Designing a minibinder against a DUF2147 protein

A tyrosine sits on a strand among the isoleucines and charged residues of this site on a DUF2147 domain-containing protein from Bacteroidota. The binder, a 74-residue helical miniprotein, meets the site with its N-terminal loop and first two helices. All structures and binding effects here are computed rather than measured, and may be mistaken.

Target sequence: MQKNLILSILLIMSWLFIKAQDFTEADKVRGIWFTEDNKSTVEIYRAKNGKYYGKITWLKNPLEEDGTPKVDDQNPDPSKRKEPLIGLLILKGFEYRGNGIYKDGTIYDPDNGKTYSCIMTLTDINHLDIRGYIGISLIGRTTEWVRKKQ

Starting binder: QPRRYGIPPSISDIMEEALERVENGDYGDKREEMLATLQAIIDELDEKRRNGEATDFEEQAYQAALRAYELAAQ

Predicted starting complex, target first:
Amino acid sequence: MQKNLILSILLIMSWLFIKAQDFTEADKVRGIWFTEDNKSTVEIYRAKNGKYYGKITWLKNPLEEDGTPKVDDQNPDPSKRKEPLIGLLILKGFEYRGNGIYKDGTIYDPDNGKTYSCIMTLTDINHLDIRGYIGISLIGRTTEWVRKKQ
Amino acid sequence: QPRRYGIPPSISDIMEEALERVENGDYGDKREEMLATLQAIIDELDEKRRNGEATDFEEQAYQAALRAYELAAQ
């Protein structure tokens, strides 16, 4: 009888350890990332649903030529066109697939108001490939984001 | 037009890369899926062009998509 209890405890502990390693690897994408040419930063975080999201946290050029703050003025929904870009959710719903790969998410481009299918690949702790694509992933383009160091 | 926020490449960048893949034969066994996707993109962009609503980036994307479709269909 003690053998069955010991085996059950070992199986539970093994399962907890495996779950902890999965979150440890997937959570490596969390943090602040510089976008292409350092024009903005995006904070990537894990939501309570277990998926990864990202919001704009900083803009290199936060003002229009007339001195007004940049807003989401290209949004297809007219009621959202006055919302600030800082704080805007642009990465949505990414699921970790192992090997630094996050799939089934979307990326929103505030320059044109379009949303693309997206794959993120953490190529190392400081480099993140962002592939936006249309339809199939072959019709897309990859850009590299670099982690902002503290 | 320069990208203001460094968030994903424009539609023209996406289509230029797709054209480059087709020129190099770099699409594996996905030719039919590539053609179907390119046709859908062409149709959408052509509607914008005919309505006078296409940006310079969208015009460039349209021309690249037409070229890619033509090459992949051969």

Each mutant is compared with the parent, the best design so far, and its replacements carry forward only if it becomes the new parent. Replacements are always in the binder, and residues written like Y116 are the target's unless marked otherwise.

1. Loop proline 8 rests on I107, D109 and Y116, and threonine 37 in helix 2 touches I139. Do P to A at position 8 and T to I at position 37 make the modelled binder stick better? Result: Yes, predicted binding improves, and this mutant becomes the parent. Alanine keeps proline's partners, while isoleucine spreads across I134, G135, I136 and I139. A nonpolar side chain plausibly suits this greasy loop, though neither replacement is tested alone.

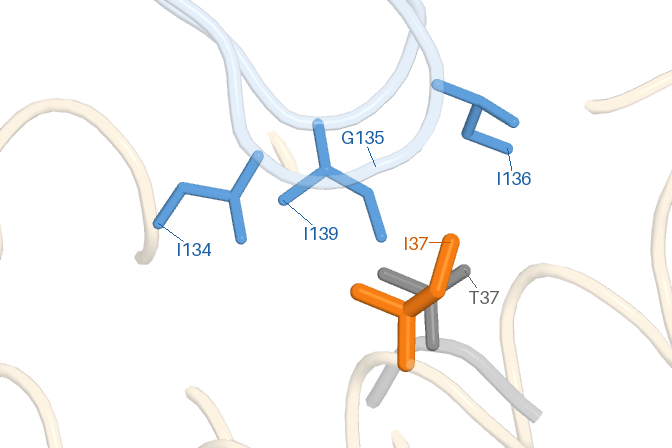
T to I at position 37 beside I134, I136 and I139, with the old side chain gray, the new one orange and target residues blue. Throughout, dashed lines are the polar contacts of just the one model drawn; the text counts only contacts that most of the models share.

2. Loop glycine 6 makes a backbone hydrogen bond to E36, and alanine 72 in helix 3 has no lasting target contact. Is predicted binding lower or higher after G to M at position 6 and A to L at position 72? Result: Higher, and both carry into the new parent. Methionine gives up the hydrogen bond and leans on D37, while binder R3 and R4 gain salt bridges to D109 and D73. Leucine stays off the interface, so the contacts cannot explain any share it has in the gain.

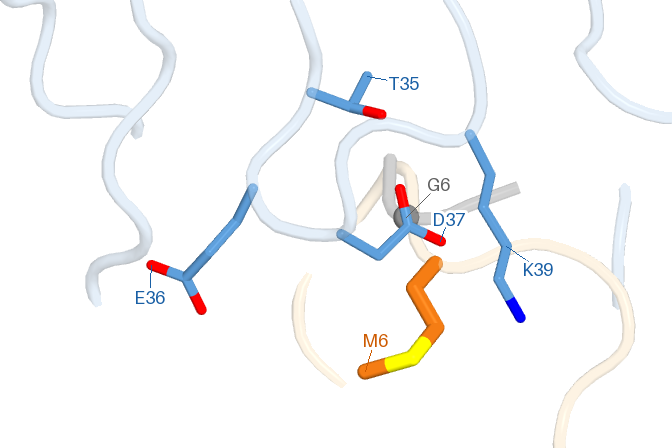
G to M at position 6, near E36 and D37.

3. Loop tyrosine 5 lies against K70, L85, P110 and D111, and isoleucine 14 in helix 1 against Y116, I139 and G140. How do Y to K at position 5 and I to Q at position 14 affect the bound state? Result: It is predicted to be greatly destabilised. No reliable binding arrangement emerges, probably because polar side chains serve these packing sites poorly.

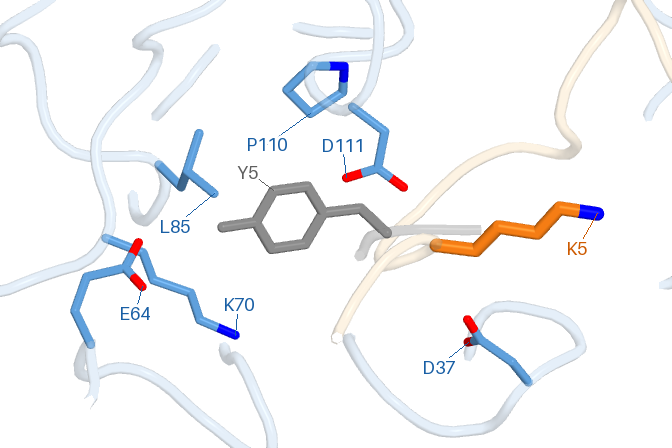
Y to K at position 5, with K70, L85, P110 and D111.

4. Isoleucine 41 in helix 2 touches I134, and glutamate 58 in helix 3 grazes K114. Would a mutant with I to K at position 41 and E to D at position 58 be expected to bind less well than the parent? Result: Yes, the prediction is weaker binding. Lysine still reaches I134 but brings charge to a nonpolar contact, a likely cost. The shorter aspartate has no steady partner.

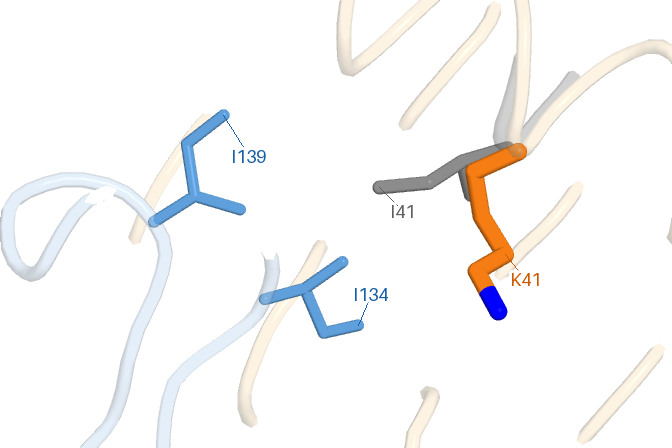
I to K at position 41, beside I134 and I139.

5. In the loop, arginine 3 pairs with D109 and D111, and isoleucine 7 nestles among I56, I90, I107 and P110. Do R to Q at position 3 and I to E at position 7 strengthen predicted binding? Result: No, they make it much worse. Glutamine loses the salt bridges, and glutamate leaves the hydrophobic pocket to lie near the like charges of E36 and D37. Both changes look costly.

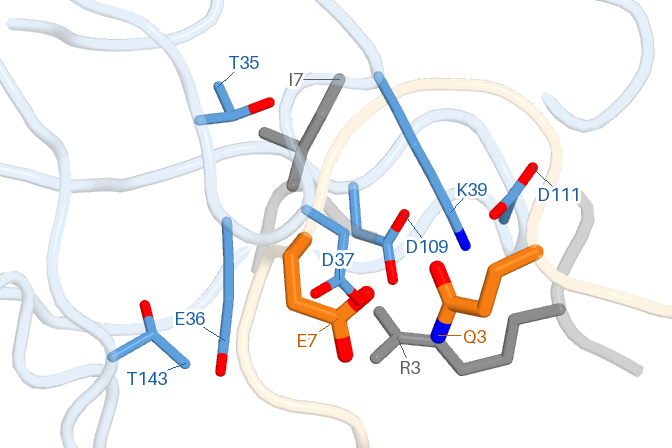
I to E at position 7 and R to Q at position 3, with E36, D37, D109 and D111.

6. Alanine 8 sits against I107, D109 and Y116, and isoleucine 37 covers the loop around I136. Is computed binding lower or higher after A to F at position 8 and I to K at position 37? Result: Far lower. The binder shifts, phenylalanine meets I107 and G132, and lysine keeps only I136. Binder I14 also loses Y116 and I139. The ring may be too bulky, and the charge is probably ill suited to the isoleucine-rich loop.

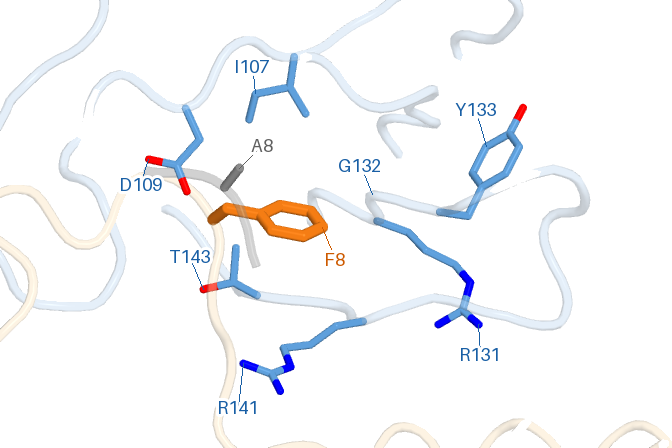
A to F at position 8, near I107, D109 and G132.

7. Glutamate 17 in helix 1 pairs with R131 and rests on R141, while loop lysine 30 touches I136 and L138. What do E to R at position 17 and K to V at position 30 do to the bound state? Result: The prediction is strong destabilisation, with no dependable placement of the binder. Trading a salt bridge for a positive charge facing arginines is a likely cause, though valine may contribute.

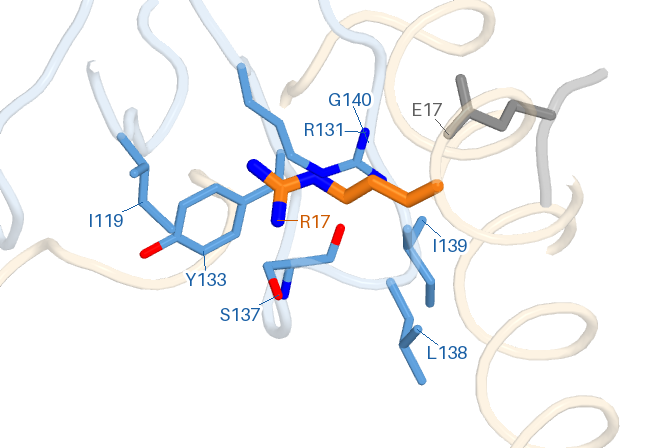
E to R at position 17 near R131, with the mutant laid onto the parent's pose.

8. Alanine 8 contacts I107, D109 and Y116, and methionine 34 in helix 2 contacts I139. Would A to H at position 8 with M to I at position 34 bind less well in the model? Result: Yes, it is predicted to bind less well. Histidine adds a hydrogen bond to the G132 backbone and isoleucine adds I136, but binder Y5 loses P110 and binder P9 loses G132. Extra bulk at position 8 may displace its neighbours.

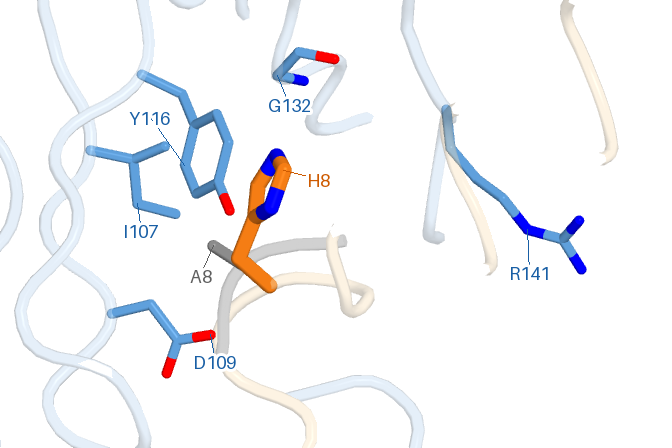
A to H at position 8, with I107, D109, Y116 and G132.

9. Isoleucine 11 in helix 1 only brushes Y116 and I134, and lysine 30 lies along I136 and L138. Do I to M at position 11 and K to V at position 30 make the binder stick better? Result: No, predicted binding worsens. Methionine settles on I134, but valine misses L138, and binder E33 loses I136. Lysine's long chain may cover this loop better.

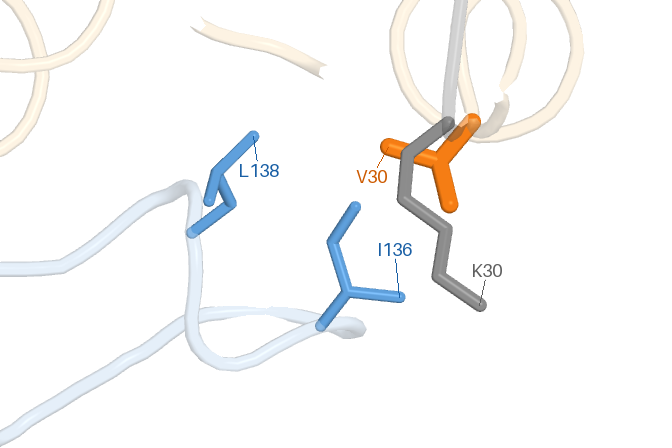
K to V at position 30, beside I136 and L138.

10. Alanine 8 faces I107, D109 and Y116, and glutamate 33 in helix 2 leans on I136. Is predicted binding lower or higher after A to R at position 8 and E to D at position 33? Result: Much lower. Arginine abandons alanine's partners for T143, close to the like charge of R141, and aspartate hardly reaches I136. Neighbouring loop contacts also go, again suggesting little room at position 8.

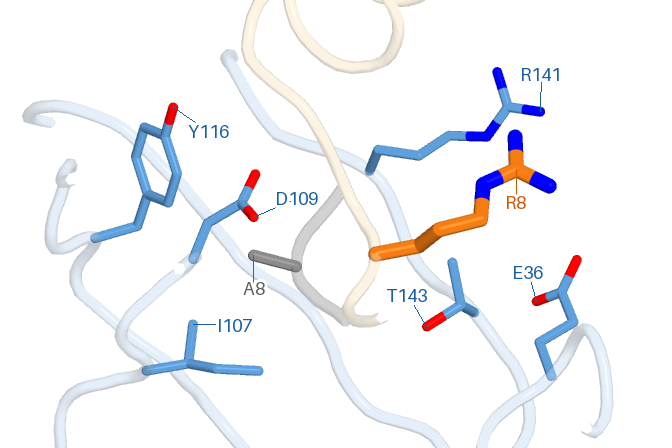
A to R at position 8, with I107, Y116, R141 and T143.

11. Glutamate 17 bridges to R131 and touches R141, and methionine 34 meets I139. How would you characterise the impact of E to I at position 17 and M to V at position 34? Result: The modelled bound state is destabilised. Isoleucine still touches R141 and valine I139, but the R131 salt bridge is gone. A new bridge from binder D13 to R141 apparently does not compensate.

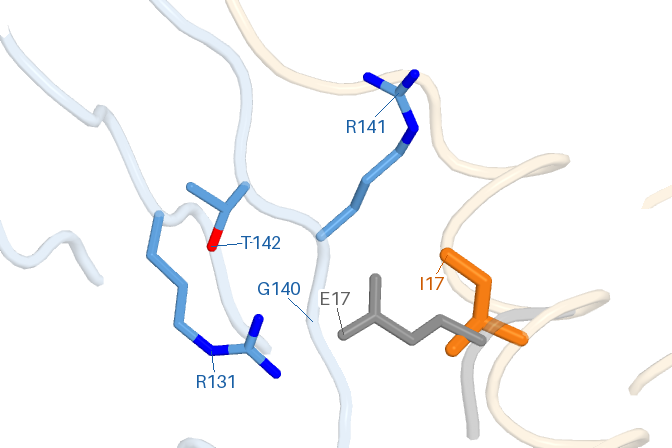
E to I at position 17, beside R131 and R141.

12. Tyrosine 5 contacts K70, L85, P110 and D111, and methionine 6 contacts D37. Would Y to F at position 5 with M to G at position 6 be expected to bind less well? Result: No, about as well by prediction, so the parent stays. Phenylalanine keeps those partners and adds L59 and backbone hydrogen bonds to T35 and S40, while glycine regains its bond to E36. Neither the hydroxyl nor the methionine seems essential.

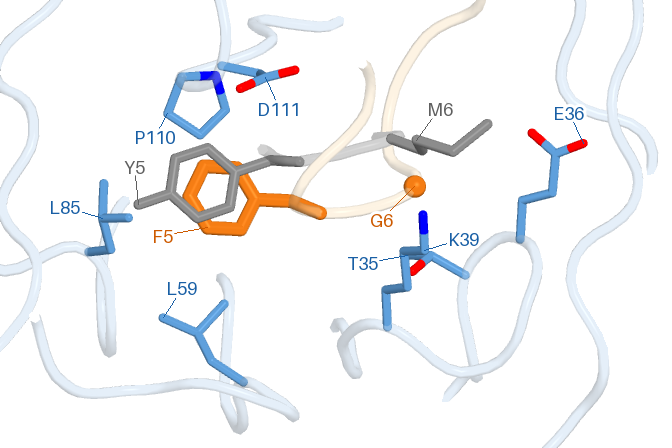
Y to F at position 5 and M to G at position 6, with E36, L59, L85 and P110.

13. Tyrosine 5 lies against K70, L85, P110 and D111, and glutamate 33 against I136. Do Y to A at position 5 and E to V at position 33 improve the modelled grip? Result: No, predicted binding is far worse, and no trustworthy complex emerges. Valine's share is unknown, but alongside the lysine and phenylalanine mutants, this suggests position 5 needs its ring.

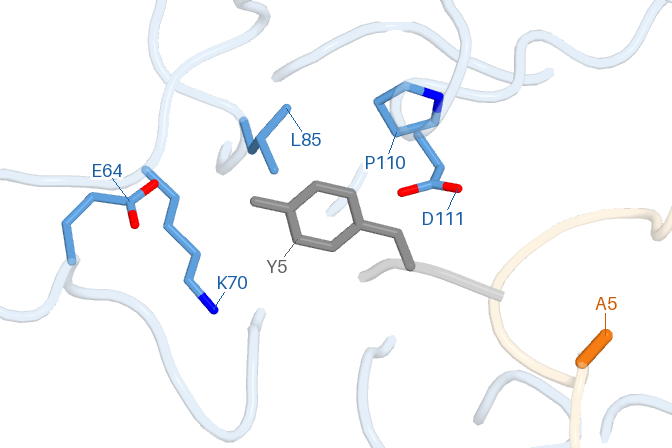
Y to A at position 5 near K70, L85 and P110, with the mutant laid onto the parent's pose.

14. In helix 1, isoleucine 11 skims Y116 and I134, and arginine 21 touches L138 near the like charge of R131. Is computed binding lower or higher after I to E at position 11 and R to K at position 21? Result: Neither; it is essentially the same. Lysine keeps L138, and glutamate meets Y116 and pairs with K114. Binder E58 also gains a bridge to K114 while binder E44 loses its own, so the exchanges may cancel.

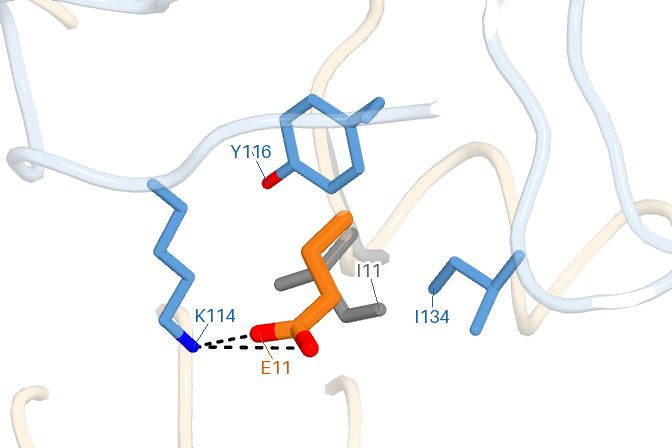
I to E at position 11, with K114, Y116 and I134.

15. Methionine 6 touches D37, and isoleucine 7 sits among I56, I90, I107 and P110. What is the impact of M to S at position 6 and I to Y at position 7? Result: The predicted bound state is about as stable as before. Serine makes only glancing contact, while tyrosine keeps I56, I90 and P110, reaches V42 and hydrogen bonds to S40. The pocket seems to accept a ring.

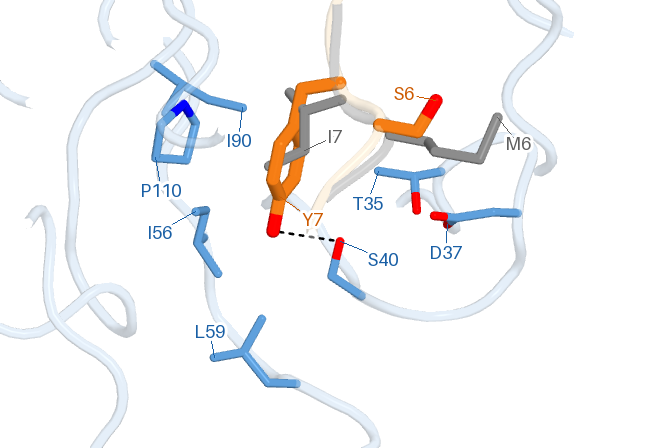
I to Y at position 7 and M to S at position 6, with D37, S40, I56 and I90.

16. Loop tyrosine 27 grazes L138, and isoleucine 37 spans I134, G135, I136 and I139. Would Y to W at position 27 with I to V at position 37 bind less well in the model? Result: No, about as well. Tryptophan remains peripheral. Valine lets go of I136, but binder M34 picks it up, perhaps covering the loss.

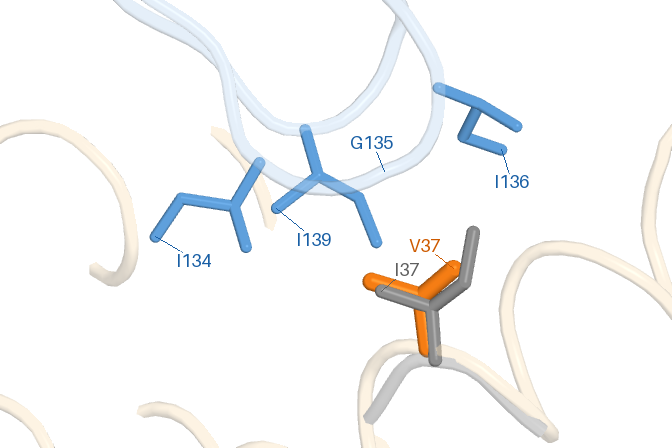
I to V at position 37, beside I134, I136 and I139.

17. Isoleucine 14 meets Y116, I139 and G140, and isoleucine 37 meets the loop around I136. Do I to M at position 14 and I to L at position 37 make the binder stick better? Result: No, predicted binding stays roughly where it was. Methionine trades I139 for G132, I134 and R141, while leucine loses I134. Nonpolar character seems to matter more here than exact shape.

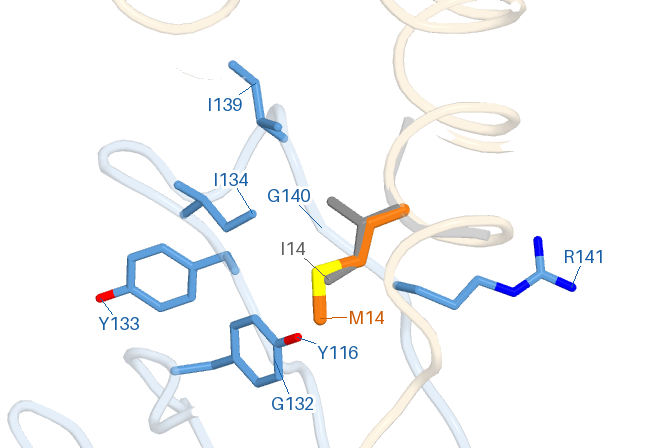
I to M at position 14, with Y116, I134, G140 and R141.

18. Loop arginine 4 forms salt bridges with D73 and D111, and methionine 6 rests on D37. Is predicted binding lower or higher after R to W at position 4 and M to E at position 6? Result: Lower. Tryptophan keeps only a backbone hydrogen bond to D111, glutamate sits against the like charge of D37, and binder R3 loses D109. Both replacements probably worsen the match to this acidic patch.

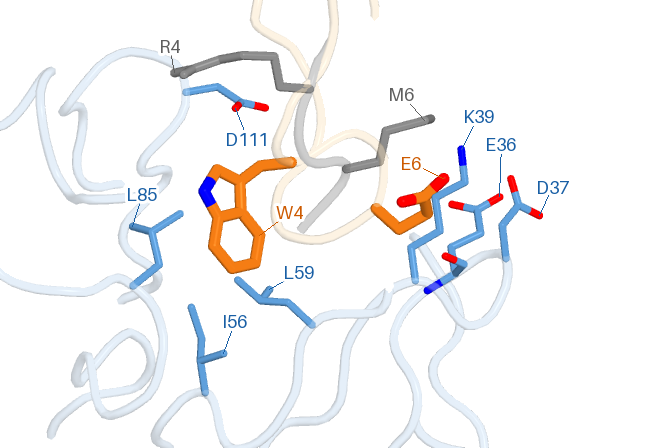
R to W at position 4 and M to E at position 6 near D37 and D111, with the parent laid onto the mutant's pose.

The best design is mutant 2, which carries M6, A8, I37 and L72 in the binder. It is predicted to bind far better than the start, with a confidently modelled interface.

Final binder: QPRRYMIAPSISDIMEEALERVENGDYGDKREEMLAILQAIIDELDEKRRNGEATDFEEQAYQAALRAYELLAQ

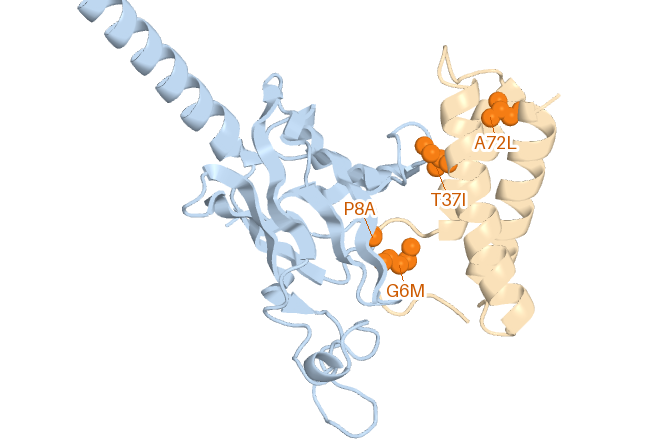
The final complex, with the target pale blue, the binder pale orange and side chains changed from the start as orange spheres.

What does this target want? Since replacements come in pairs, each preference is an inference. In the binder's N-terminal loop, the predictions favor arginines at 3 and 4 facing D73, D109 and D111, an aromatic ring at 5 against L85 and P110, a hydrophobic or aromatic residue at 7 by I56 and I90, and a small residue at 8 against I107 and Y116. Along the helices, they favor nonpolar side chains at 14, 37 and 41 over the surface from I134 to I139, and glutamate at 17 opposite R131. They also lean toward keeping the long side chains at 30, 33 and 34. They disfavor acids at 6 and 7, bulk at 8, and positive charge at 5, 17, 37 or 41.